Client: My target is a DNA-binding response regulator of the OmpR family, from Burkholderiaceae. The site lies toward its C-terminal end.

Target sequence: MQKSDLHVLHVDDDEVVCQVLGSFFASRGVRFTAVHSADHLESTIDNLRPSIVVLDLMLPRVDGLTALRRLREHDKTTPVIMLTALADETERIVGLEMGADDYIGKPFLPRELLARIHAVLRFGSGQSTRPMSAAPDRIRFGRFELTLSRQTLSKDGVSVKIGESELLILAHLASRPMQVISREALVRLLEARSGSSCTRSIYVAILRLRRIVEINPEQPRVIQTVRTRGYMFVPESESESTDAKAAE

Starting minibinder: MEEEKRKAFEILMKILEEIAKNYEKARKEAEFIKRYLKKNMEDYTLEELIKILLEVIKEAEEEVRKSQ

A model of the two together, with the target as the first chain:
């Protein structure tokens, strides 16, 4: 396998997620092409000849299982990893029976996806013996550790003072990495906690949260704004790079 | 578009800065918000920018009132 020739085709209707994954794969020297539907998947594969396809089950018009079935009628060799809901055993089983080579549950870490891609390409096709990802109680990002069960945040092992609203938002976003969370969902989250209408601005809460967790709050990389849609937690944003100018 | 966002930003930031000028915590927050939005204005539509700044102004007014 020539590692410099690795080309991932990602099928996902979330354009911002695709852009973030593209930056991650580019930083690892992996070619990455994203398409936002399965409407022309077969012809796209014929044109691009990707090393592997990552196929989201939740696609507009033609869902991912239907797309996989159609693909496998004509192409039995291109490796396919399915992105599935974390707890949906039925979708996983059906996908594998239809010819998927592996699966990964949402929410997922970009480095976990890359590891599964390498495993599939090394062994041709195989079921991972790794357990499905359980929802983690501890979330590490940069120098921080968030413990969901205790609702605590630490930096380099030292407790961090953080407001209740900011902590609730952080916990919600960080437990759903690479997913866009709407402002309205965050409003409902805070209103459920307070038991009354929330008067505090989500915009202000996010700005204050960024001042706590971002290396440079003026250029946030961990808690990203997705124009018109909301916010996304990006755990592997290279936030600790000290030589970004040199790395270009 | 960009010109409209810049004009809205200037008008609303002047209001925020006036509200916050005599309370150090509010003034520091306004300075951060000014720097943040200058660098990240492309992340927001005109409507979103106006909404953000109006909400920030409201919170600054409340913080200043409570400090007195």
């Amino acid at each position: 396998m020539q590692k410099s020739d690795l080309h991932v085709l990602h099928v996902d209707d979330d354009e911002v997620v695709c852009q973030v994954l593209g930056s991650f794969f580019a930083s690892r020297g992996v070619r990455f092409t994203a398409v936002h539907s399965a409407d022309h998947l077969e012809s796209t594969i014929d044109n691009l000849r990707p090393s592997i396809v990552v196929l989201d089950l939740m696609l507009p018009r033609v869902d991912g299982l239907t797309a996989l079935r159609r693909l496998r009628e004509h192409d039995k060799t291109t490796p396919v990893i399915m992105l599935t809901a974390l707890a949906d055993e039925t979708e996983r089983i059906v996908g594998l029976e239809m010819g998927a080579d592996d699966y990964i549950g949402k929410p997922f870490l970009p480095r976990e996806l890359l590891a599964r891609i390498h495993a599939v390409l090394r062994f041709g096709s195989g079921q991972s013996t790794r357990p499905m990802s359980a929802a983690p109680d501890r979330i590490r990002f940069g120098r921080f550790e968030l413990t969901l069960s205790r609702q605590t945040l630490s930096k380099d092992g030292v407790s961090v003072k953080i407001g209740e609203s900011e902590l609730l938002i952080l916990a919600h976003l960080a437990s759903r990495p690479m997913q866009v969370i709407s402002r309205e969902a965050l409003v409902r989250l805070l209103e459920a906690r307070s038991g009354s209408s929330c008067t505090r601005s989500i915009y202000v809460a996010i700005l204050r949260l960024r001042r706590i967790v971002e290396i440079n709050p003026e250029q946030p990389r961990v808690i990203q704004t997705v124009r018109t849609r909301g916010y996304m937690f990006v755990p592997e944003s290279e936030s600790e790079s000290t030589d970004a100018k040199a790395a270009e | 578009m960009e010109e409209e966002k810049r004009k809205a930003f200037e008008i609303l930031m002047k209001i925020l800065e006036e509200i916050a000028k005599n309370y150090e915590k509010a003034r520091k927050e306004a300075e951060f918000i000014k720097r943040y939005l200058k660098k990240n204005m492309e992340d927001y539509t005109l409507e979103e920018l106006i909404k953000i700044l109006l909400e920030v102004i409201k919170e600054a007014e409340e913080e200043v009132r409570k400090s007195q």

What does the binder face there?

Consultant: A surface rich in arginines, including R183, R208, R210, R211 and R227, around the hydrophobic residues Y203, V204 and L207. A target loop adds P217, E218 and P220. Numbers up to 68 belong to the binder, and higher ones to the target. All structures and binding changes here come from computed predictions, not measurements.

Client: The first trial is E48M+E59R, both in helix 3. E48 only grazes target R227 and T228. E59 forms salt bridges with R200 and R208, hydrogen-bonds to the S201 backbone and rests against V204. Is this variant predicted to bind less well than the start?

Consultant: Yes, far less well, and no reliable pose emerges. Putting arginine among arginines probably creates repulsion, though E48M may contribute. The start remains the parent, the best design so far, on which each trial builds.

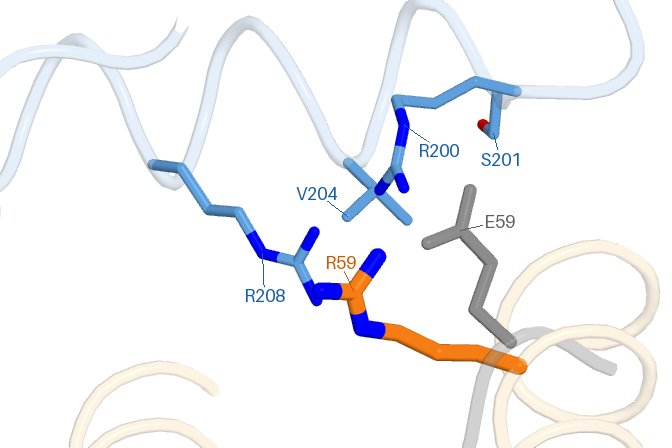
E59R overlaid on the parent's pose, with the old side chain gray, the new one orange, and target R200, S201, V204 and R208 blue. Each close-up shows one of several predicted models, with close polar atoms joined by dashes; the text goes by what most predictions agree on, which may be fewer bonds.

Client: In helix 2, Y36 lies against L207, E218 and P220 and hydrogen-bonds to R210. In helix 3, E55 hydrogen-bonds to S201 and touches Y203. Describe the change in predicted affinity from Y36F+E55K.

Consultant: It falls sharply, and the binder cannot be placed with confidence. Phenylalanine lacks the hydroxyl for R210, while lysine brings positive charge to a basic surface. Either could be responsible.

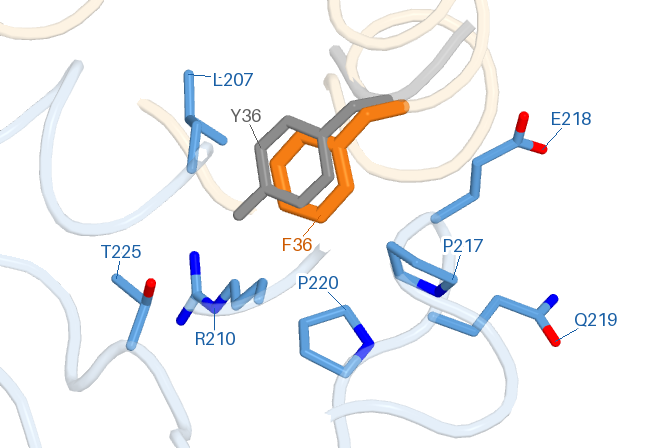
Y36F overlaid on the parent's pose, near target L207, R210, E218 and P220.

Client: In helix 2, K28 has no steady target contact, and K39 forms a salt bridge with E218. True or false: with K28E+K39A, the binder is no longer expected to bind as well as the parent.

Consultant: False; it is predicted to bind better, and becomes the parent. E28 pairs with R211, which E29 relinquishes, while A39 just brushes E218. Replacing two lysines makes the binder more negative, which plausibly suits this site, but neither mutation is tested alone.

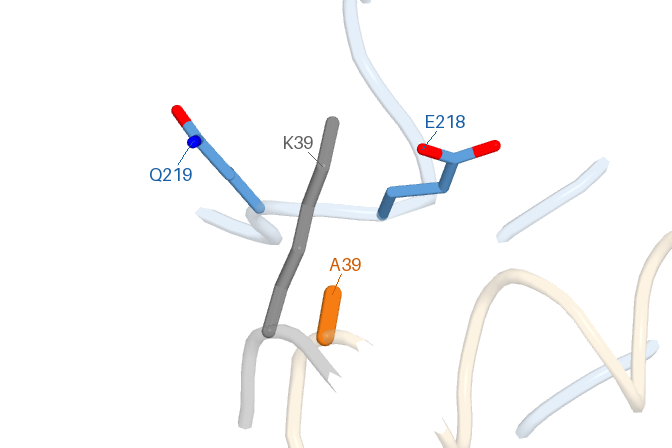
K39A beside target E218 and Q219.

Client: Next is F32L+E55L. F32, in helix 2, nestles against L207, R211 and P217. E55 now touches S201 and Y203 and hydrogen-bonds to the backbone of I202, Y203 and V204. Is modelled binding weaker than the parent's?

Consultant: Yes, much weaker, with no dependable pose. A carboxylate can accept hydrogen bonds from the exposed backbone amides at the start of a helix, and leucine cannot. Losing the broad ring at 32 may also hurt.

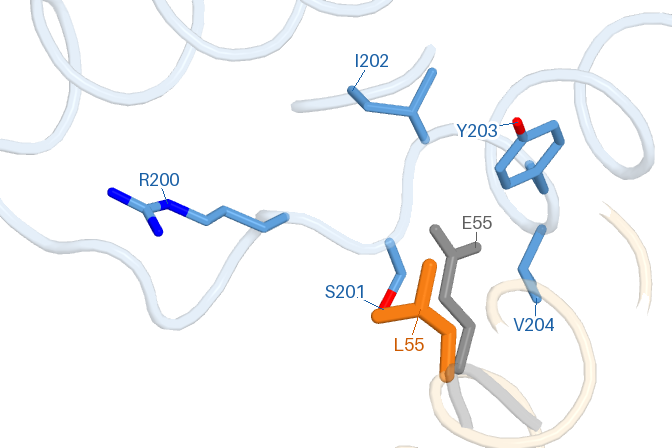
E55L overlaid on the parent's pose, near target S201, I202, Y203 and V204.

Client: Y36 still lies between L207 and the target loop, bonded to R210, and K51 in helix 3 leans on Y203. How does predicted affinity change with Y36W+K51V?

Consultant: It drops steeply, leaving the pose uncertain. Tryptophan may be too bulky, and valine is short and poorly suited to helices. Their effects cannot be separated.

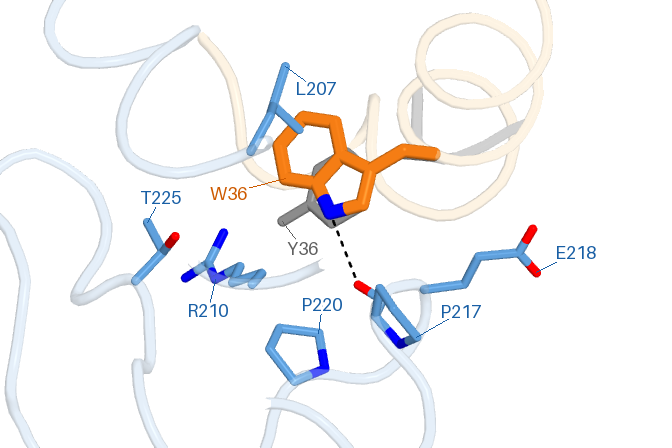
Y36W among target L207, R210, E218 and P220.

Client: E42, in helix 2, has a backbone hydrogen bond with R227. E48 now pairs with R183 and touches Y203. True or false: E42K+E48R is predicted to bind less well than the parent.

Consultant: True, by a wide margin, and no convincing complex forms in the prediction. Two acids become bases near target arginines, so repulsion is a likely cause.

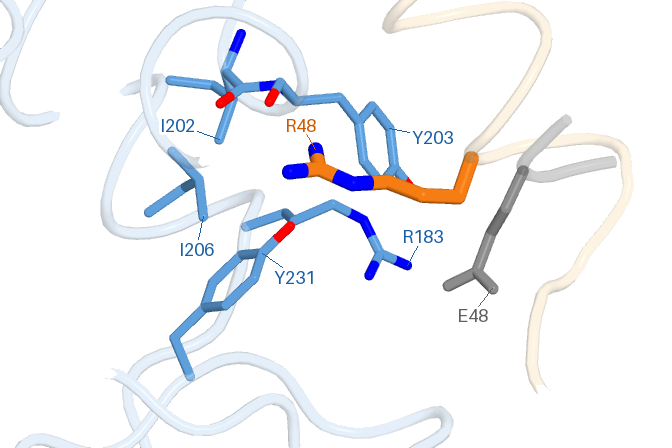
E48R overlaid on the parent's pose, near target R183, I202 and Y203.

Client: Consider R35K+Y36M. R35, in helix 2, forms a salt bridge with E218, and Y36 contacts L207, R210, E218 and P220. Is the variant expected to bind less well?

Consultant: No, predicted binding is about the same, so the parent stays. K35 keeps the salt bridge, and M36 meets L207, P217 and E218 without bonding to R210. The pose shifts: binder L37 reaches Y203 and V56 reaches V204, while E28 loses R211. Such gains may offset the losses, and tyrosine at 36 appears replaceable.

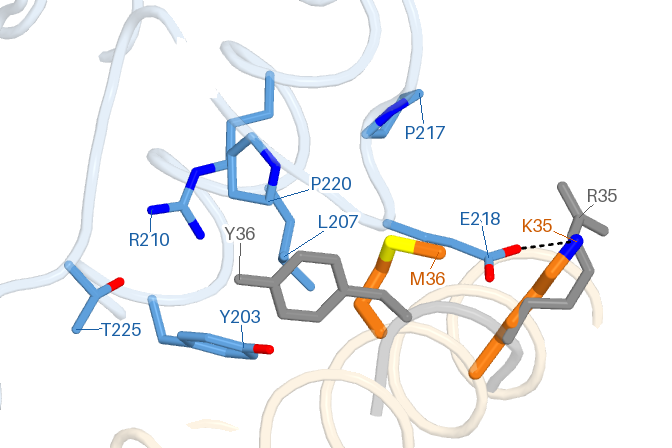
R35K+Y36M with target L207, R210, P217 and E218.

Client: F32 sits against L207, R211 and P217, while K66 in helix 3 has no lasting target contact. Describe the effect of F32Y+K66R on predicted affinity.

Consultant: Predicted affinity rises, and both mutations carry forward. Y32 keeps the ring's contacts and adds a hydrogen bond to the L207 backbone. R66 stays unengaged, making the new hydroxyl the likelier explanation, although it is not isolated.

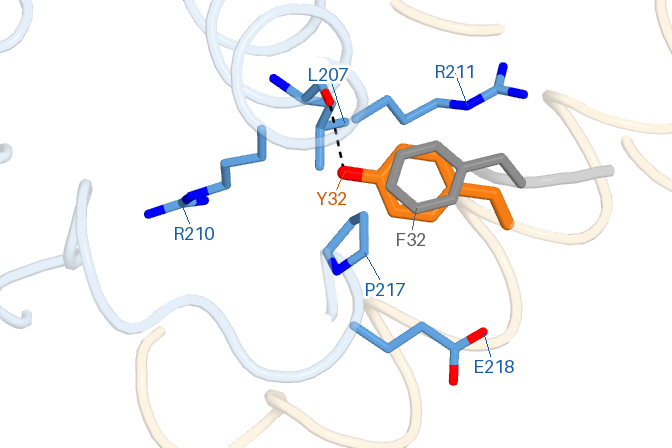
F32Y beside target L207, R211 and P217.

Client: In this parent, K51 touches Y203 but lies near the similarly charged R183. E55 pairs with R183, hydrogen-bonds to S201 and touches Y203. True or false: K51N+E55Q weakens predicted binding.

Consultant: True, greatly. N51 contacts R200 and Y203, while Q55 rests against R200, S201 and V204 without the salt bridge or hydrogen bond. Binder E59 also loses V204. Removing the charge at 55 probably outweighs any relief at 51.

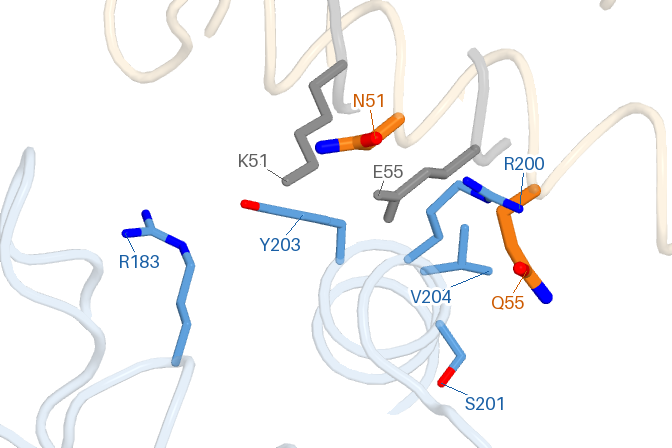
K51N+E55Q with target R183, R200, S201 and Y203.

Client: D43 ends helix 2 against T225. Y44, in the following loop, touches and hydrogen-bonds to T225 and has a backbone hydrogen bond with R227. What does D43H+Y44D do to predicted affinity?

Consultant: It falls a long way, with no trustworthy pose. This corner may need the tyrosine's packing, the acid at 43, or both.

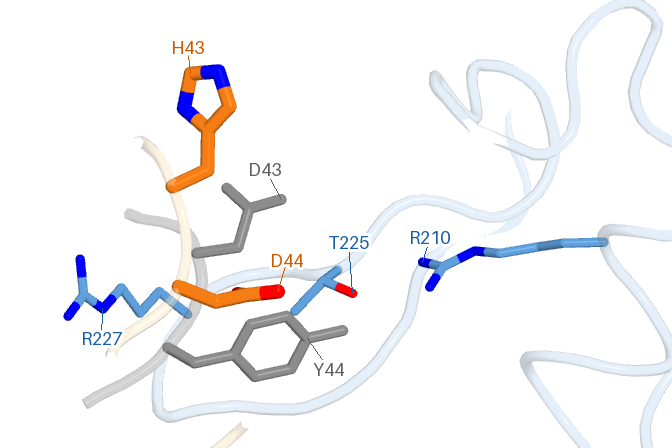
D43H+Y44D near target R210, T225 and R227.

Client: Now D43N+E59G. D43 touches T225, and E59 engages R208, V204 and the S201 backbone. Is this variant predicted to bind less well than the parent?

Consultant: Yes, far less well. N43 only skims T225 and R227, and G59 makes no steady contact, although Y32 gains a hydrogen bond to the P217 backbone. Glycine removes a well-connected carboxylate and may loosen helix 3, which could explain much of the loss.

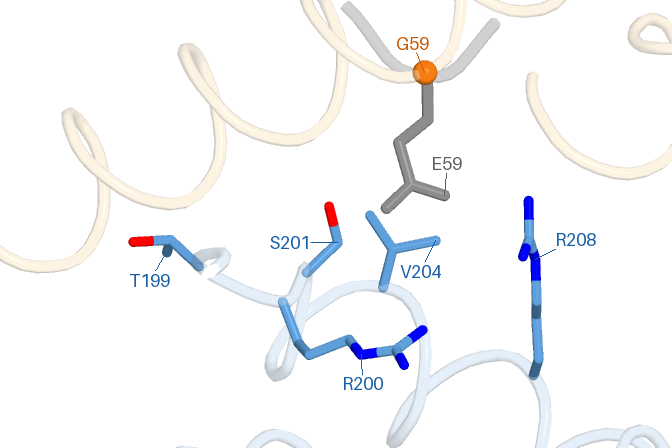
E59G near target S201, V204 and R208.

Client: E42 retains its backbone hydrogen bond with R227, and E48 now only brushes Y203 and T228. True or false: E42R+E48I falls short of the parent in expected binding.

Consultant: True, far short, and its placement is unresolved. Those modest contacts do not explain so large a loss. Overall charge may matter, since two acids disappear and an arginine arrives.

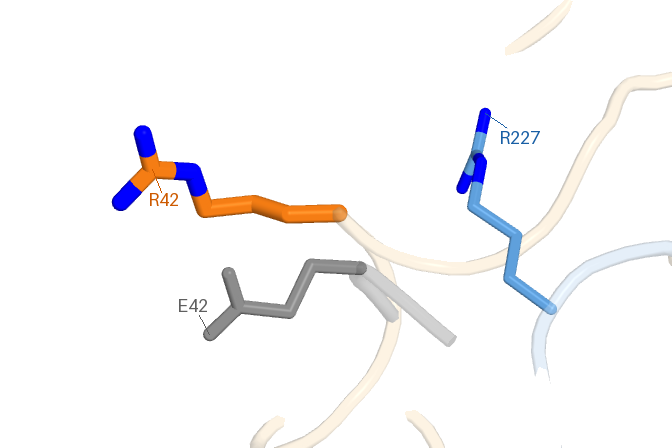
E42R overlaid on the parent's pose, beside target R227.

Client: Y32 bonds to the L207 backbone and lies against R211 and P217, while Y44 engages T225 and R227. Describe the change in predicted affinity from Y32R+Y44Q.

Consultant: It falls heavily, and no pose is credible. Two aromatic rings go at once, and arginine at 32 would sit near R211, so lost packing and repulsion are both plausible.

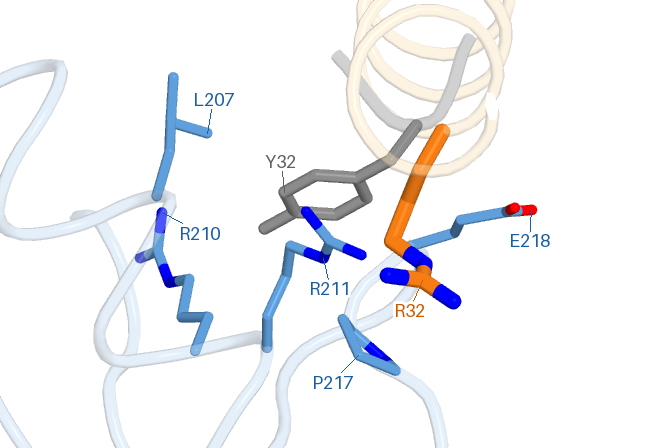
Y32R overlaid on the parent's pose, near target L207, R211 and P217.

Client: In helix 2, N40 hydrogen-bonds to the E218 backbone, and Y44 holds T225 and R227 as before. Is N40K+Y44H expected to bind less well than the parent?

Consultant: Yes, much less well, without a reliable bound arrangement. Lysine probably cannot reproduce the short amide's hydrogen bond, and histidine has less reach than tyrosine. Either could matter.

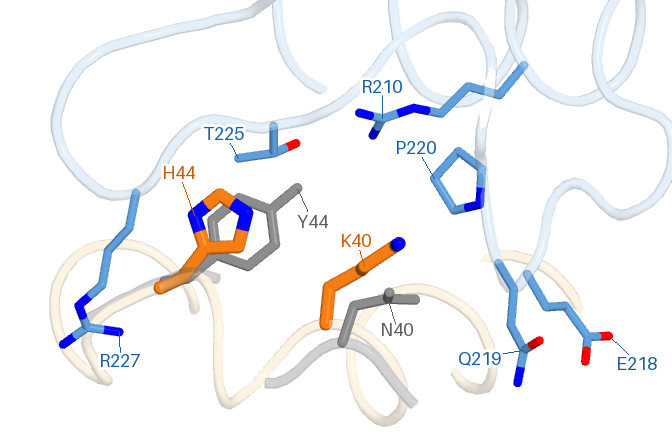
N40K+Y44H overlaid on the parent's pose, near target E218, T225 and R227.

Client: I15, in helix 1, has no steady target contact. K51 still touches Y203, close to R183. True or false: with I15V+K51N, predicted binding is no longer as good as the parent's.

Consultant: False; predicted binding improves, and this becomes the parent. N51 keeps Y203 without placing positive charge beside R183. Y32 also gains contact with E218 and a hydrogen bond to the P217 backbone. Relief of repulsion is a reasonable inference, though V15 may act indirectly. This also points toward E55Q as the trouble in K51N+E55Q.

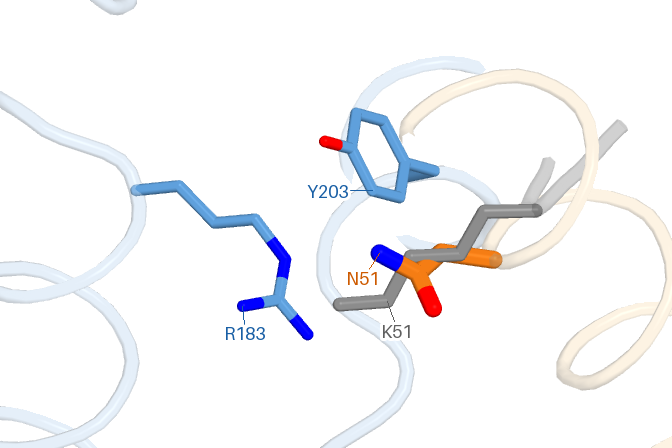
K51N beside target R183 and Y203.

Client: A26, in helix 2, makes no consistent target contact. E55 pairs with R183 and bonds to the backbone of I202, Y203 and V204. How does predicted affinity respond to A26Q+E55Q?

Consultant: It drops sharply. Q26 remains unengaged, and Q55 merely rests on V204. Y32 loses its recent gains, and a new salt bridge from D43 to R227 does not compensate. Glutamine is nearly the size of glutamate, which suggests that charge is what counts at 55.

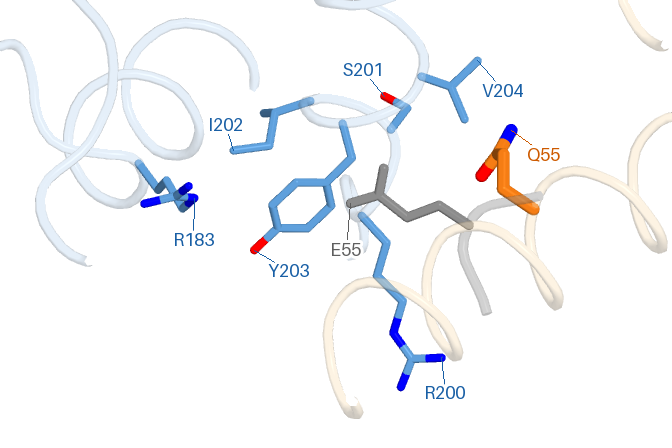
E55Q with target R183, I202, Y203 and V204.

Client: Then M1G+E29D. M1, at the binder's N-terminus, has no steady target contact. E29, in helix 2, lies along R208 and forms a salt bridge with it. Is computed binding weaker than the parent's?

Consultant: Yes, far weaker, even though D29 keeps R208 and adds a salt bridge with R211. G1 stays unengaged. Elsewhere, Y32 loses E218 and D43 loses T225. The shorter acid might pull the binder out of position, but the contacts do not clearly explain the result.

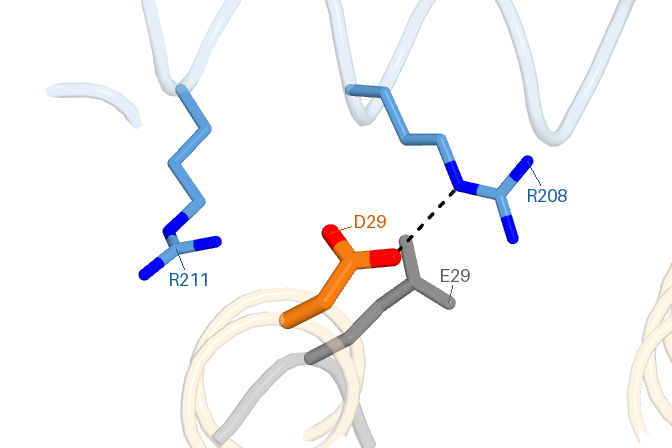
E29D beside target R208 and R211.

Client: E29 pairs with R208, and E55 holds R183 and the backbone from I202 to V204. True or false: E29D+E55Q is predicted to bind less well than the parent.

Consultant: True, far less well, with no settled pose. Both mutations appear in earlier large losses, consistent with a preference for glutamate at each position, though neither is tested alone.

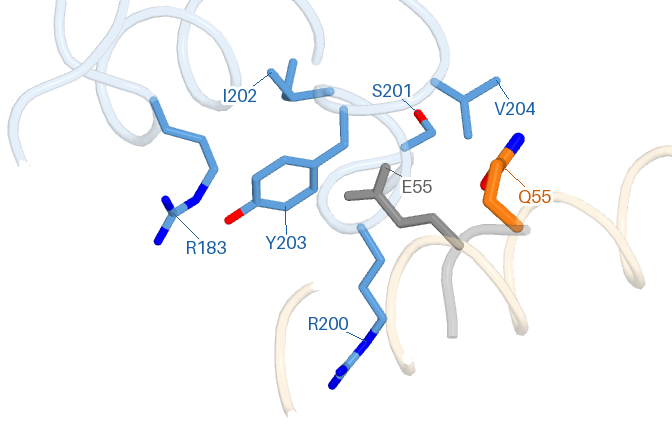
E55Q near target R183, S201, Y203 and V204.

Client: Which design comes out best overall?

Consultant: The one carrying I15V+K28E+F32Y+K39A+K51N+K66R. It is predicted to bind far better than the start, with a confidently modelled interface.

Final sequence: MEEEKRKAFEILMKVLEEIAKNYEKAREEAEYIKRYLKANMEDYTLEELINILLEVIKEAEEEVRRSQ

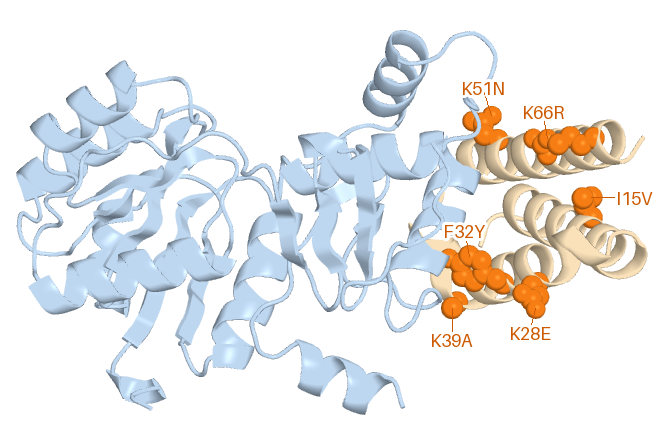
The final complex, with the target pale blue, the binder pale orange and side chains that differ from the start as orange spheres.

Client: What does this target want from a binder?

Consultant: The predictions favor acids around a hydrophobic contact patch. On helix 3, they favor glutamate at 55, for R183 and the backbone from I202 to V204, and at 59, for T199, S201 and R208. Binder Y44, E48, I52 and a neutral N51 gather around Y203.

On helix 2, they favor glutamates at 28 and 29 facing R211 and R208, and tyrosine at 32, which combines packing with hydrogen bonds to the L207 and P217 backbones. Position 36 accepts tyrosine or methionine against L207. Target E218 is served by a basic residue at 35 and the amide of N40, while the salt bridge from 39 seems dispensable.

They disfavor positive charge near the target's arginines, loss of the acid at 55 or 59, a shorter acid at 29, and loss of the large rings at 32 or 44. Because the mutations come in pairs, each of these preferences remains an inference.